Antibody variants against human PPT2

The starting design is an antibody Fv that sits on a largely helical patch of its target, human lysosomal thioesterase PPT2. All structures and outcomes here are computed predictions, not laboratory measurements.

Target: SYKPVIVVHGLFDSSYSFRHLLEYINETHPGTVVTVLDLFDGRESLRPLWEQVQGFREAVVPIMAKAPQGVHLICYSQGGLVCRALLSVMDDHNVDSFISLSSPQMGQYGDTDYLKWLFPTSMRSNLYRICYSPWGQEFSICNYWHDPHHDDLYLNASSFLALINGERDHPNATVWRKNFLRVGHLVLIGGPDDGVITPWQSSFFGFYDANETVLEMEEQLVYLRDSFGLKTLLARGAIVRCPMAGISHTAWHSNRTLYETCIEPWLS

Starting design: VH: QVQLVQSGAEVKKPGSSVKVSCKASGGTFSSYAISWVRQAPGQGLEYLGYIIPIFGTANYNEKFKGRVTITADKSTSTAYMELSSLRSEDTAVYYCARVDYDSSEYYPFDPWGQGTMVTVSS VL: DVVMTQSPLSLPVTLGQPASISCRSSQSLVYDDGNTYLNWFQQRPGQSPRRLIYKVSNRDSGVPDRFSGSGSGTDFTLKISRVEAEDVGVYYCMQGTHWPYTFGQGTKLEIK

Co-folded model of the target and the binder:
């Protein structure tokens, strides 16, 4: 009776992390088929994001084929970028709700090294030197690293984010926009106490200007130019923003209040 | 000044494995890449792969995929290259080399380690 | 894989005379960021390779100014304006634009 749900995990993550989310879905939407994709687990999540998109595409095709009424995507952290690119490259996807769970949609400019206390600030100011190089772009974190103090390097060297955002020309950009616009709802989830996504507003398509002042989605060039369909989706009433304070990065999929408020209403 | 010191020469039988170490001193180990390159006797240079220690994973030349494993231990500033299922044609000097950068600049392969001779013979 | 072809493979040169080594790639080495990641290395007998030139024409610190690099796209050249005895060794070009990164075959420079 309910549409199937496909779950895509994030950096250094695996399918096991979503056991609580599965319990919540079972309680509120009994009989729902939920598939948590176990591709690119752990260190494999550092593979180039385009490689990950291809692998996830192959996995979702049979699931979507068995559900002609549509499916929902719940995509966590880095997984939200994989899912957005997936929706752009698939001209025949049948996704109703795309639920982006604390994902760095406009990029990341914070310590992502999970070394946390050891190299917090010096890493983010220096990572552009690694990431905006051919050898750095072979790793997923660099595919969406977005240093606001080196925007020229980002625009020229990003092999993923600058392309799927339409910030750099690509022959498929028009087709990608058309495909992405087939989604029924874009549900954006995140919050100020996440602690990893930097700025946390990246989960809502906000990001830093050159002075590290956060510009909201509606102030971004990609929105104003409608590069991949955000302005169109907003005008349709298809964008749902669900911010929630008090949730750390690893807790988004294990918080019942978050599920009931932000996710449950969109799992028709 | 960054220095790379490699482990000593090894003699191995076909079918076995070898693990060569590359210890870095100076600089910030986690913030630059360590590449592995080999040179068979009288031959040119061949690139095996590299690791960026902050990410903890490596990128491999497909020619060696499945036989080579490149790792790093940030606590000891040491990178490792392990080659399995050794064959006689794997006899070579194995070098590690740093890929350095400054701002938006690419500074390849400076310095190189001293090399580690691996001899594969029955 | 990008094939890097050096010419000549053997280069006997009289002391004090110029030397020129060609390197050709099977694909353009211009990366999406506009940079060309073409490098030159020198390997003296019995030693590890040494970086000479990076990004086509940038001479490394401590490399004599008689060494120069030039070229674009797929065609590159290393020149030594006046060969000295210490220049004996094998010279390699290497591309860092396209994974997997690859080296030329080497050019052995010898004094006649």

Antibody residues are labelled heavy or light, and unlabelled residues belong to PPT2. Numbering is sequential along each chain. Heavy Y50, heavy V99 and light Y101 gather around W135, while heavy CDR2 covers F139 and light CDR1 meets P134. Each variant is compared with its parent, the best design so far.

Q: Heavy Y101 rests on R129 and I130, and light Y31 on P134. Does heavy Y101→F + light Y31→W improve, impair or maintain binding?

A: It greatly improves predicted binding, and this variant becomes the parent. Heavy F101 adds W135 to its contacts, while light W31 spreads across Y132, S133, P134, Q137 and A157. Broader aromatic packing probably helps, though neither mutation can be credited alone.

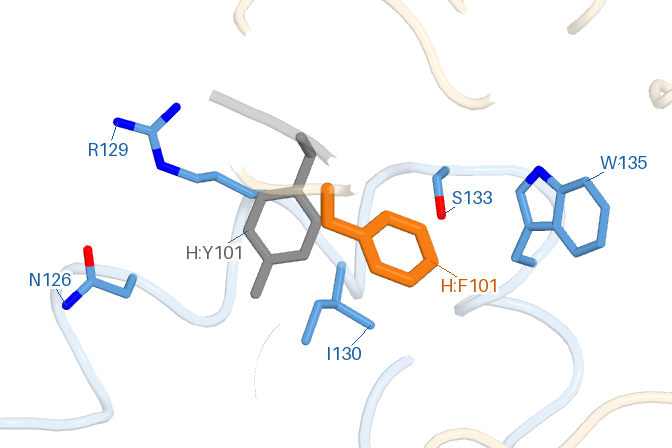
Heavy Y101→F, with the old side chain gray, the new one orange, and target residues including R129, I130 and W135 blue. Throughout, dashed lines are the polar contacts of just the one model drawn; the text goes by what most predictions agree on, which may be fewer bonds.

Q: Heavy I54 touches L118, F119 and M123, and light Y37 touches P134. Is binding impaired by heavy I54→Y + light Y37→F?

A: No, it is predicted to be preserved, and the parent stays. Heavy Y54 hydrogen-bonds to the L118 backbone and trades F119 for P120 and L127. Light F37 still meets P134, suggesting that the ring suffices there.

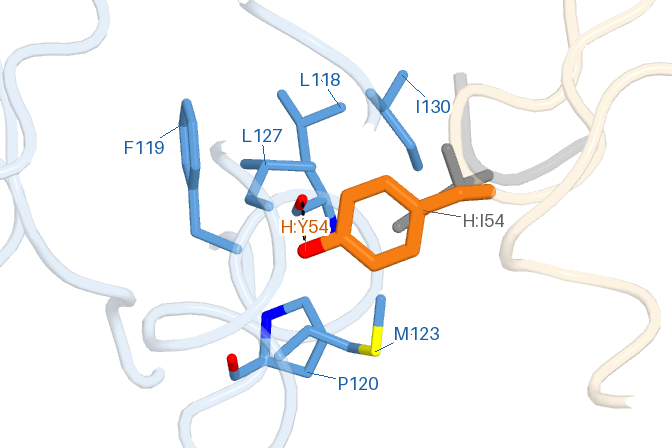
Heavy I54→Y near target L118, F119, P120 and M123.

Q: Heavy A58 grazes F139, and light D32 forms a salt bridge with R168. Is heavy A58→V + light D32→R a good or bad idea for binding?

A: A bad idea in the prediction: binding drops, and the pair is discarded. Heavy V58 makes only marginal contact. Light R32 reaches N156, A157 and S159 but puts a positive charge beside R168. Heavy I52 also loses I130, and light W99 loses E138, so the cause is hard to assign.

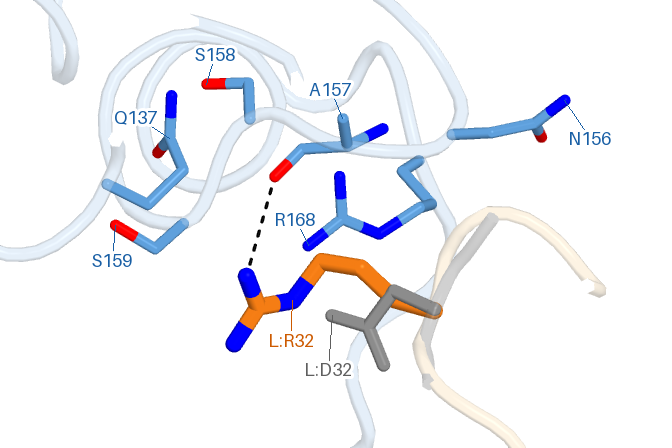
Light D32→R near target N156, A157 and R168.

Q: Light Y101 lies against W135 and hydrogen-bonds to the backbone of P134 and W135. Does light Y101→R weaken or strengthen the association?

A: It strengthens the modelled association greatly and is carried forward. Light R101 gives up those hydrogen bonds but keeps W135 and forms a salt bridge with E138. Arginine probably fits because its long side chain can lie along the ring while pairing with the acid. Heavy Y50 also gains a hydrogen bond to E138, and heavy Y106 one to W135.

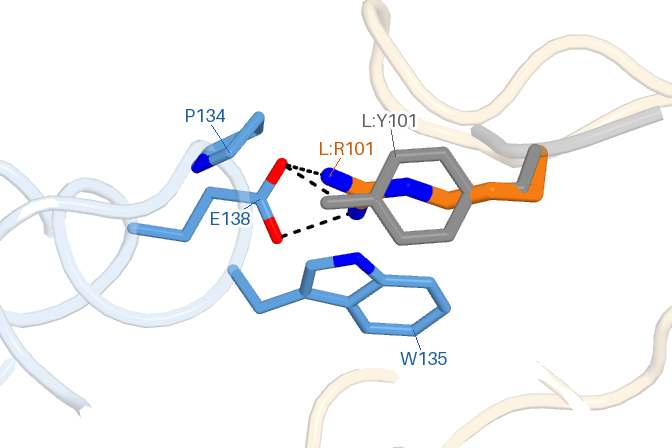
Light Y101→R near target P134, W135 and E138.

Q: Heavy G27 has no stable contact, heavy G56 skims R43, and light G96 skims P134 and W135. Does heavy G27→Y + heavy G56→E + light G96→S improve, impair or maintain binding?

A: It maintains predicted binding, so the parent stays. The heavy E56 backbone hydrogen-bonds to R43, light S96 meets W135, and heavy Y27 finds no partner. Heavy Y47 and heavy Y106 lose W135, perhaps offsetting the gains.

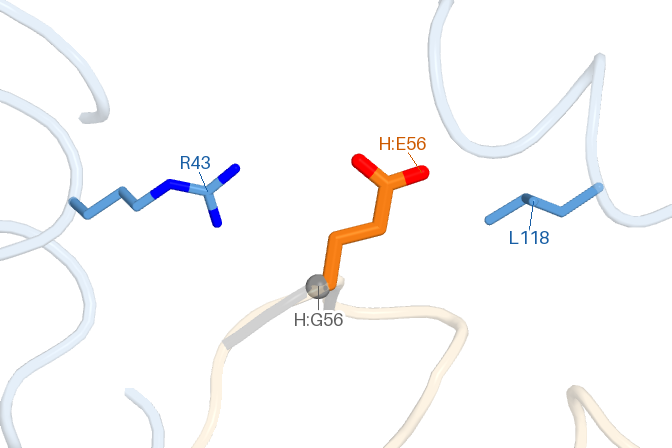
Heavy G56→E near target R43 and L118.

Q: Heavy T57 touches L46 and F139, light D32 pairs with R168, and heavy E105 and heavy P111 lack lasting contacts. Is binding impaired by heavy T57→A + heavy E105→G + heavy P111→V + light D32→R?

A: No, computed binding is preserved, and the parent is retained. Heavy A57 keeps both contacts, while heavy G105 and heavy V111 engage nothing. Light R32 hydrogen-bonds to the A157 backbone, which may compensate for the lost salt bridge.

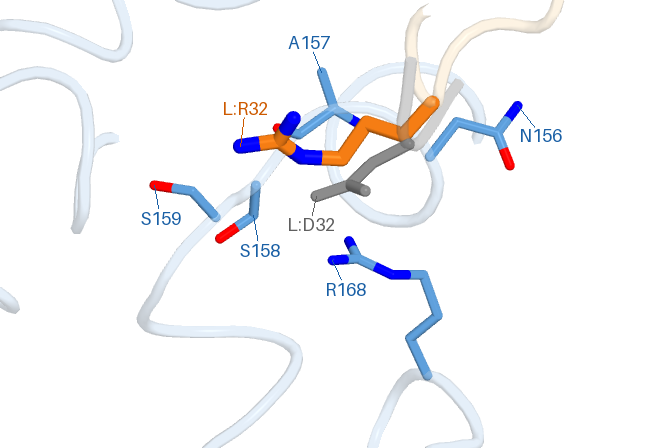
Light D32→R near target A157, S159 and R168.

Q: Heavy T57 sits against L46 and F139. Is heavy T57→I a good or bad idea?

A: A bad idea for predicted affinity, which falls, so threonine stays. Heavy I57 adds contact with R43, but heavy N59 loses its hydrogen bond to R47. The larger side chain may disturb the loop's fit.

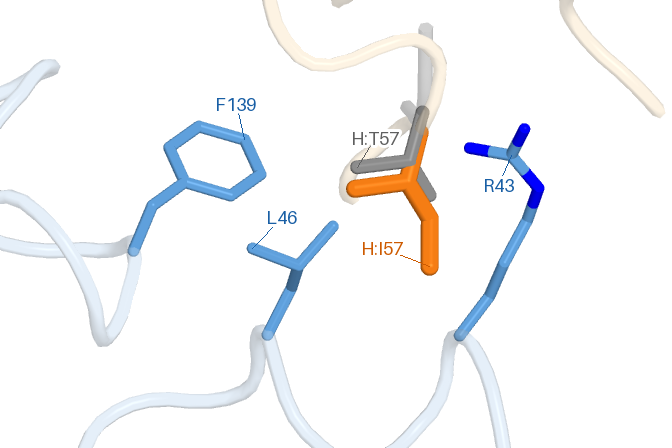
Heavy T57→I near target R43, L46 and F139.

Q: Heavy S103 only brushes R129. Does heavy S103→E weaken or strengthen the association?

A: It is predicted to do neither and is not kept. Heavy E103 forms a salt bridge with R129, but the cost of stripping water from the charges may cancel the benefit.

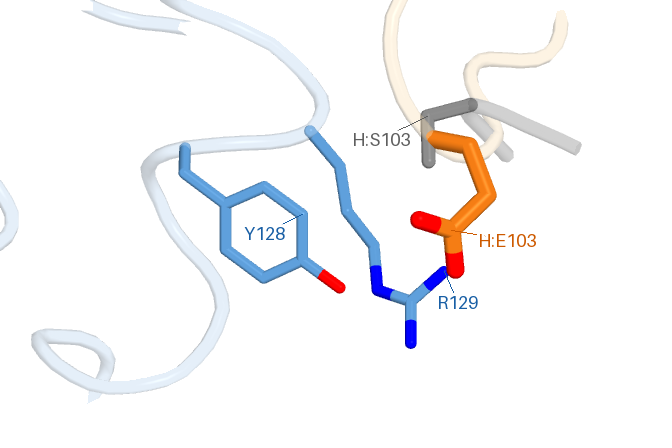
Heavy S103→E near target Y128 and R129.

Q: Light G34 makes no consistent contact with PPT2. Does light G34→S improve, impair or maintain binding?

A: It is expected to maintain binding, leaving the parent unchanged. Serine finds no target partner either, which probably explains the result.

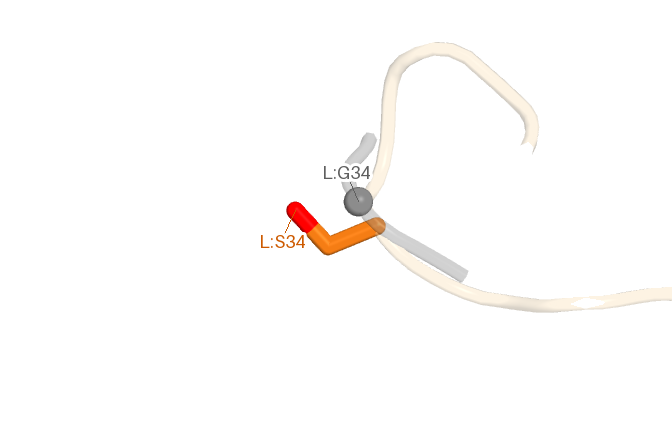
Light G34→S, with no target residue close enough to draw.

Q: Heavy T57 contacts L46 and F139, heavy E105 has no regular partner, and light D32 pairs with R168. Is binding impaired by heavy T57→A + heavy E105→G + light D32→R?

A: No, predicted binding is slightly enhanced, and all three mutations enter the parent. Heavy A57 keeps only F139, and heavy G105 grazes R129. Light R32 again meets N156, A157 and S159, despite nearby R168. Heavy S103 gains Y128 and heavy Y106 gains P134, hinting that heavy CDR3 settles differently. The earlier version also carried heavy P111→V, so retaining proline may help a little.

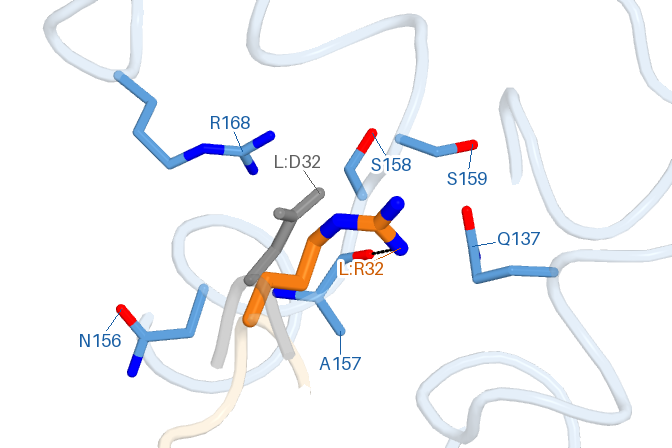
Light D32→R near target N156, A157, S159 and R168.

Q: Heavy V99 rests against W135. Is heavy V99→F a good or bad idea?

A: A bad idea as modelled: binding drops, and valine stays. Heavy F99 still touches W135, but heavy Y47 loses that contact and heavy I52 loses I130. The ring probably crowds an already filled site.

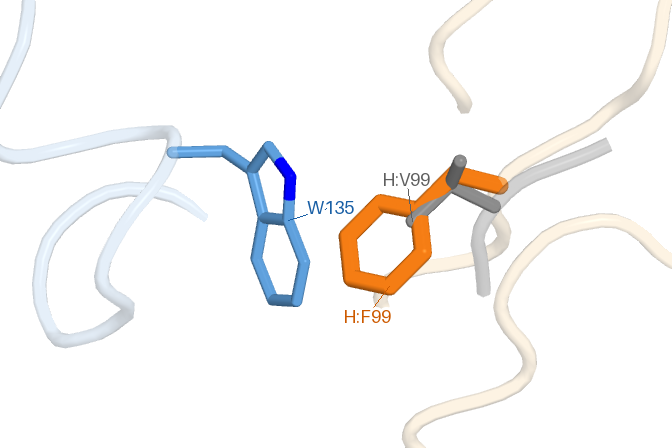
Heavy V99→F beside target W135.

Q: Heavy A58 skims F139, and heavy S103 now touches Y128. Does heavy A58→V + heavy S103→E weaken or strengthen the association?

A: Neither, by the prediction, so the parent stands. Heavy V58 remains peripheral, and heavy E103 pairs with R129. Heavy Y106 loses its hydrogen bond to W135, possibly balancing that gain.

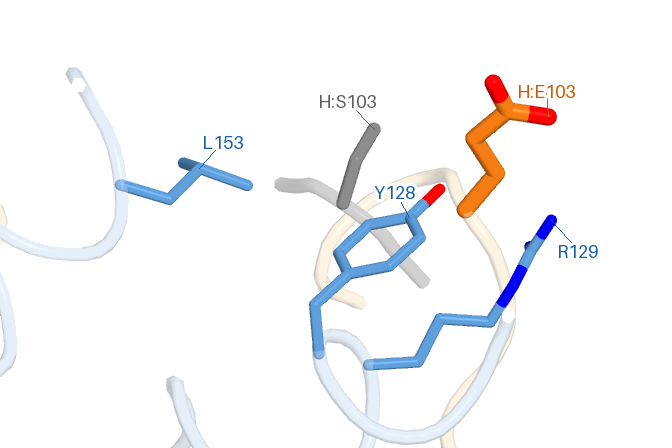
Heavy S103→E near target Y128, R129 and L153.

Q: Heavy G27 lacks a stable contact, heavy S103 meets Y128, and light G96 brushes P134 and W135. Does heavy G27→Y + heavy S103→E + light G96→S improve, impair or maintain binding?

A: It maintains computed binding and is not adopted. Heavy E103 hydrogen-bonds to Y128, light S96 leans on W135, and heavy Y27 remains unengaged. These additions apparently contribute little.

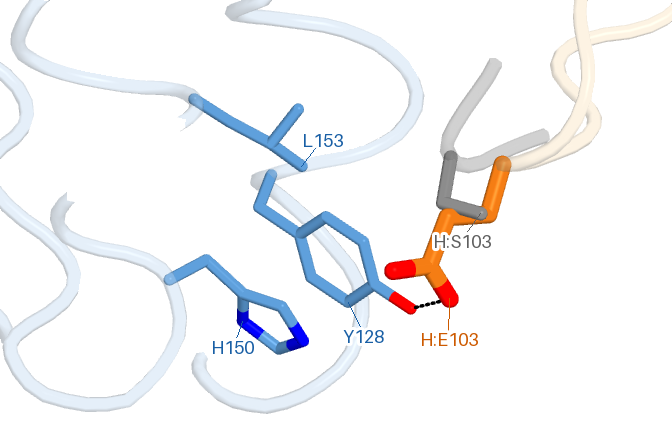
Heavy S103→E near target Y128, H150 and L153.

Q: The backbone of heavy G56 hydrogen-bonds to R43. Is binding impaired by heavy G56→E?

A: No, predicted binding holds steady, and the parent remains. Heavy E56 keeps that bond, adding a salt bridge with R43 and a hydrogen bond to Y114. Packing lost elsewhere, on I130, S133 and P134, may offset them.

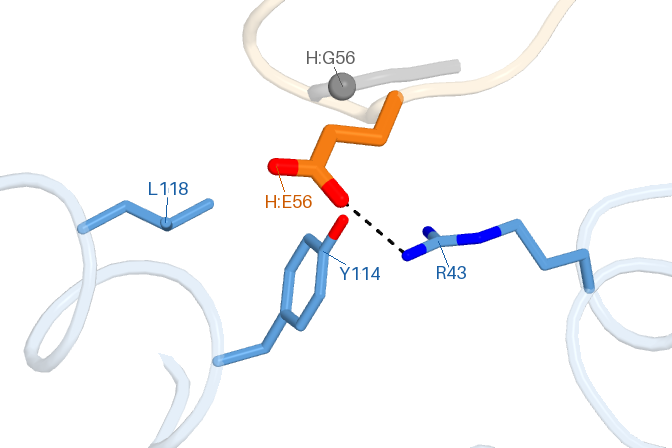
Heavy G56→E near target R43, Y114 and L118.

The best design overall carries heavy T57→A + heavy Y101→F + heavy E105→G + light Y31→W + light D32→R + light Y101→R. It is predicted to bind far better than the start, with a confidently modelled interface.

Final design: VH: QVQLVQSGAEVKKPGSSVKVSCKASGGTFSSYAISWVRQAPGQGLEYLGYIIPIFGAANYNEKFKGRVTITADKSTSTAYMELSSLRSEDTAVYYCARVDFDSSGYYPFDPWGQGTMVTVSS VL: DVVMTQSPLSLPVTLGQPASISCRSSQSLVWRDGNTYLNWFQQRPGQSPRRLIYKVSNRDSGVPDRFSGSGSGTDFTLKISRVEAEDVGVYYCMQGTHWPRTFGQGTKLEIK

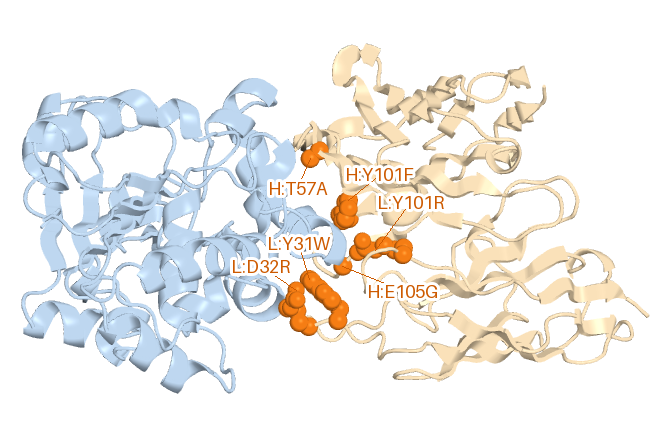
The final complex, with the target pale blue, the binder pale orange, and side chains that differ from the start as orange spheres.

The predictions favor a binder that surrounds W135 and covers the hydrophobic surface around I130 and F139, using heavy Y47, Y50, I52, F55, V99, F101, Y106 and F109. The clearest single gain is arginine at light 101, which touches W135 while pairing with E138. Tryptophan at light 31, spread around P134, and phenylalanine at heavy 101 are strongly favored as a pair. Heavy A57, heavy G105 and light R32 offer a slight gain as a group.

The predictions argue for keeping heavy 57 and heavy 99 small, avoiding isoleucine and phenylalanine respectively, and against the pair heavy A58→V + light D32→R. Extra salt bridges to R43 or R129, from glutamate at heavy 56 or heavy 103, bring no clear predicted benefit.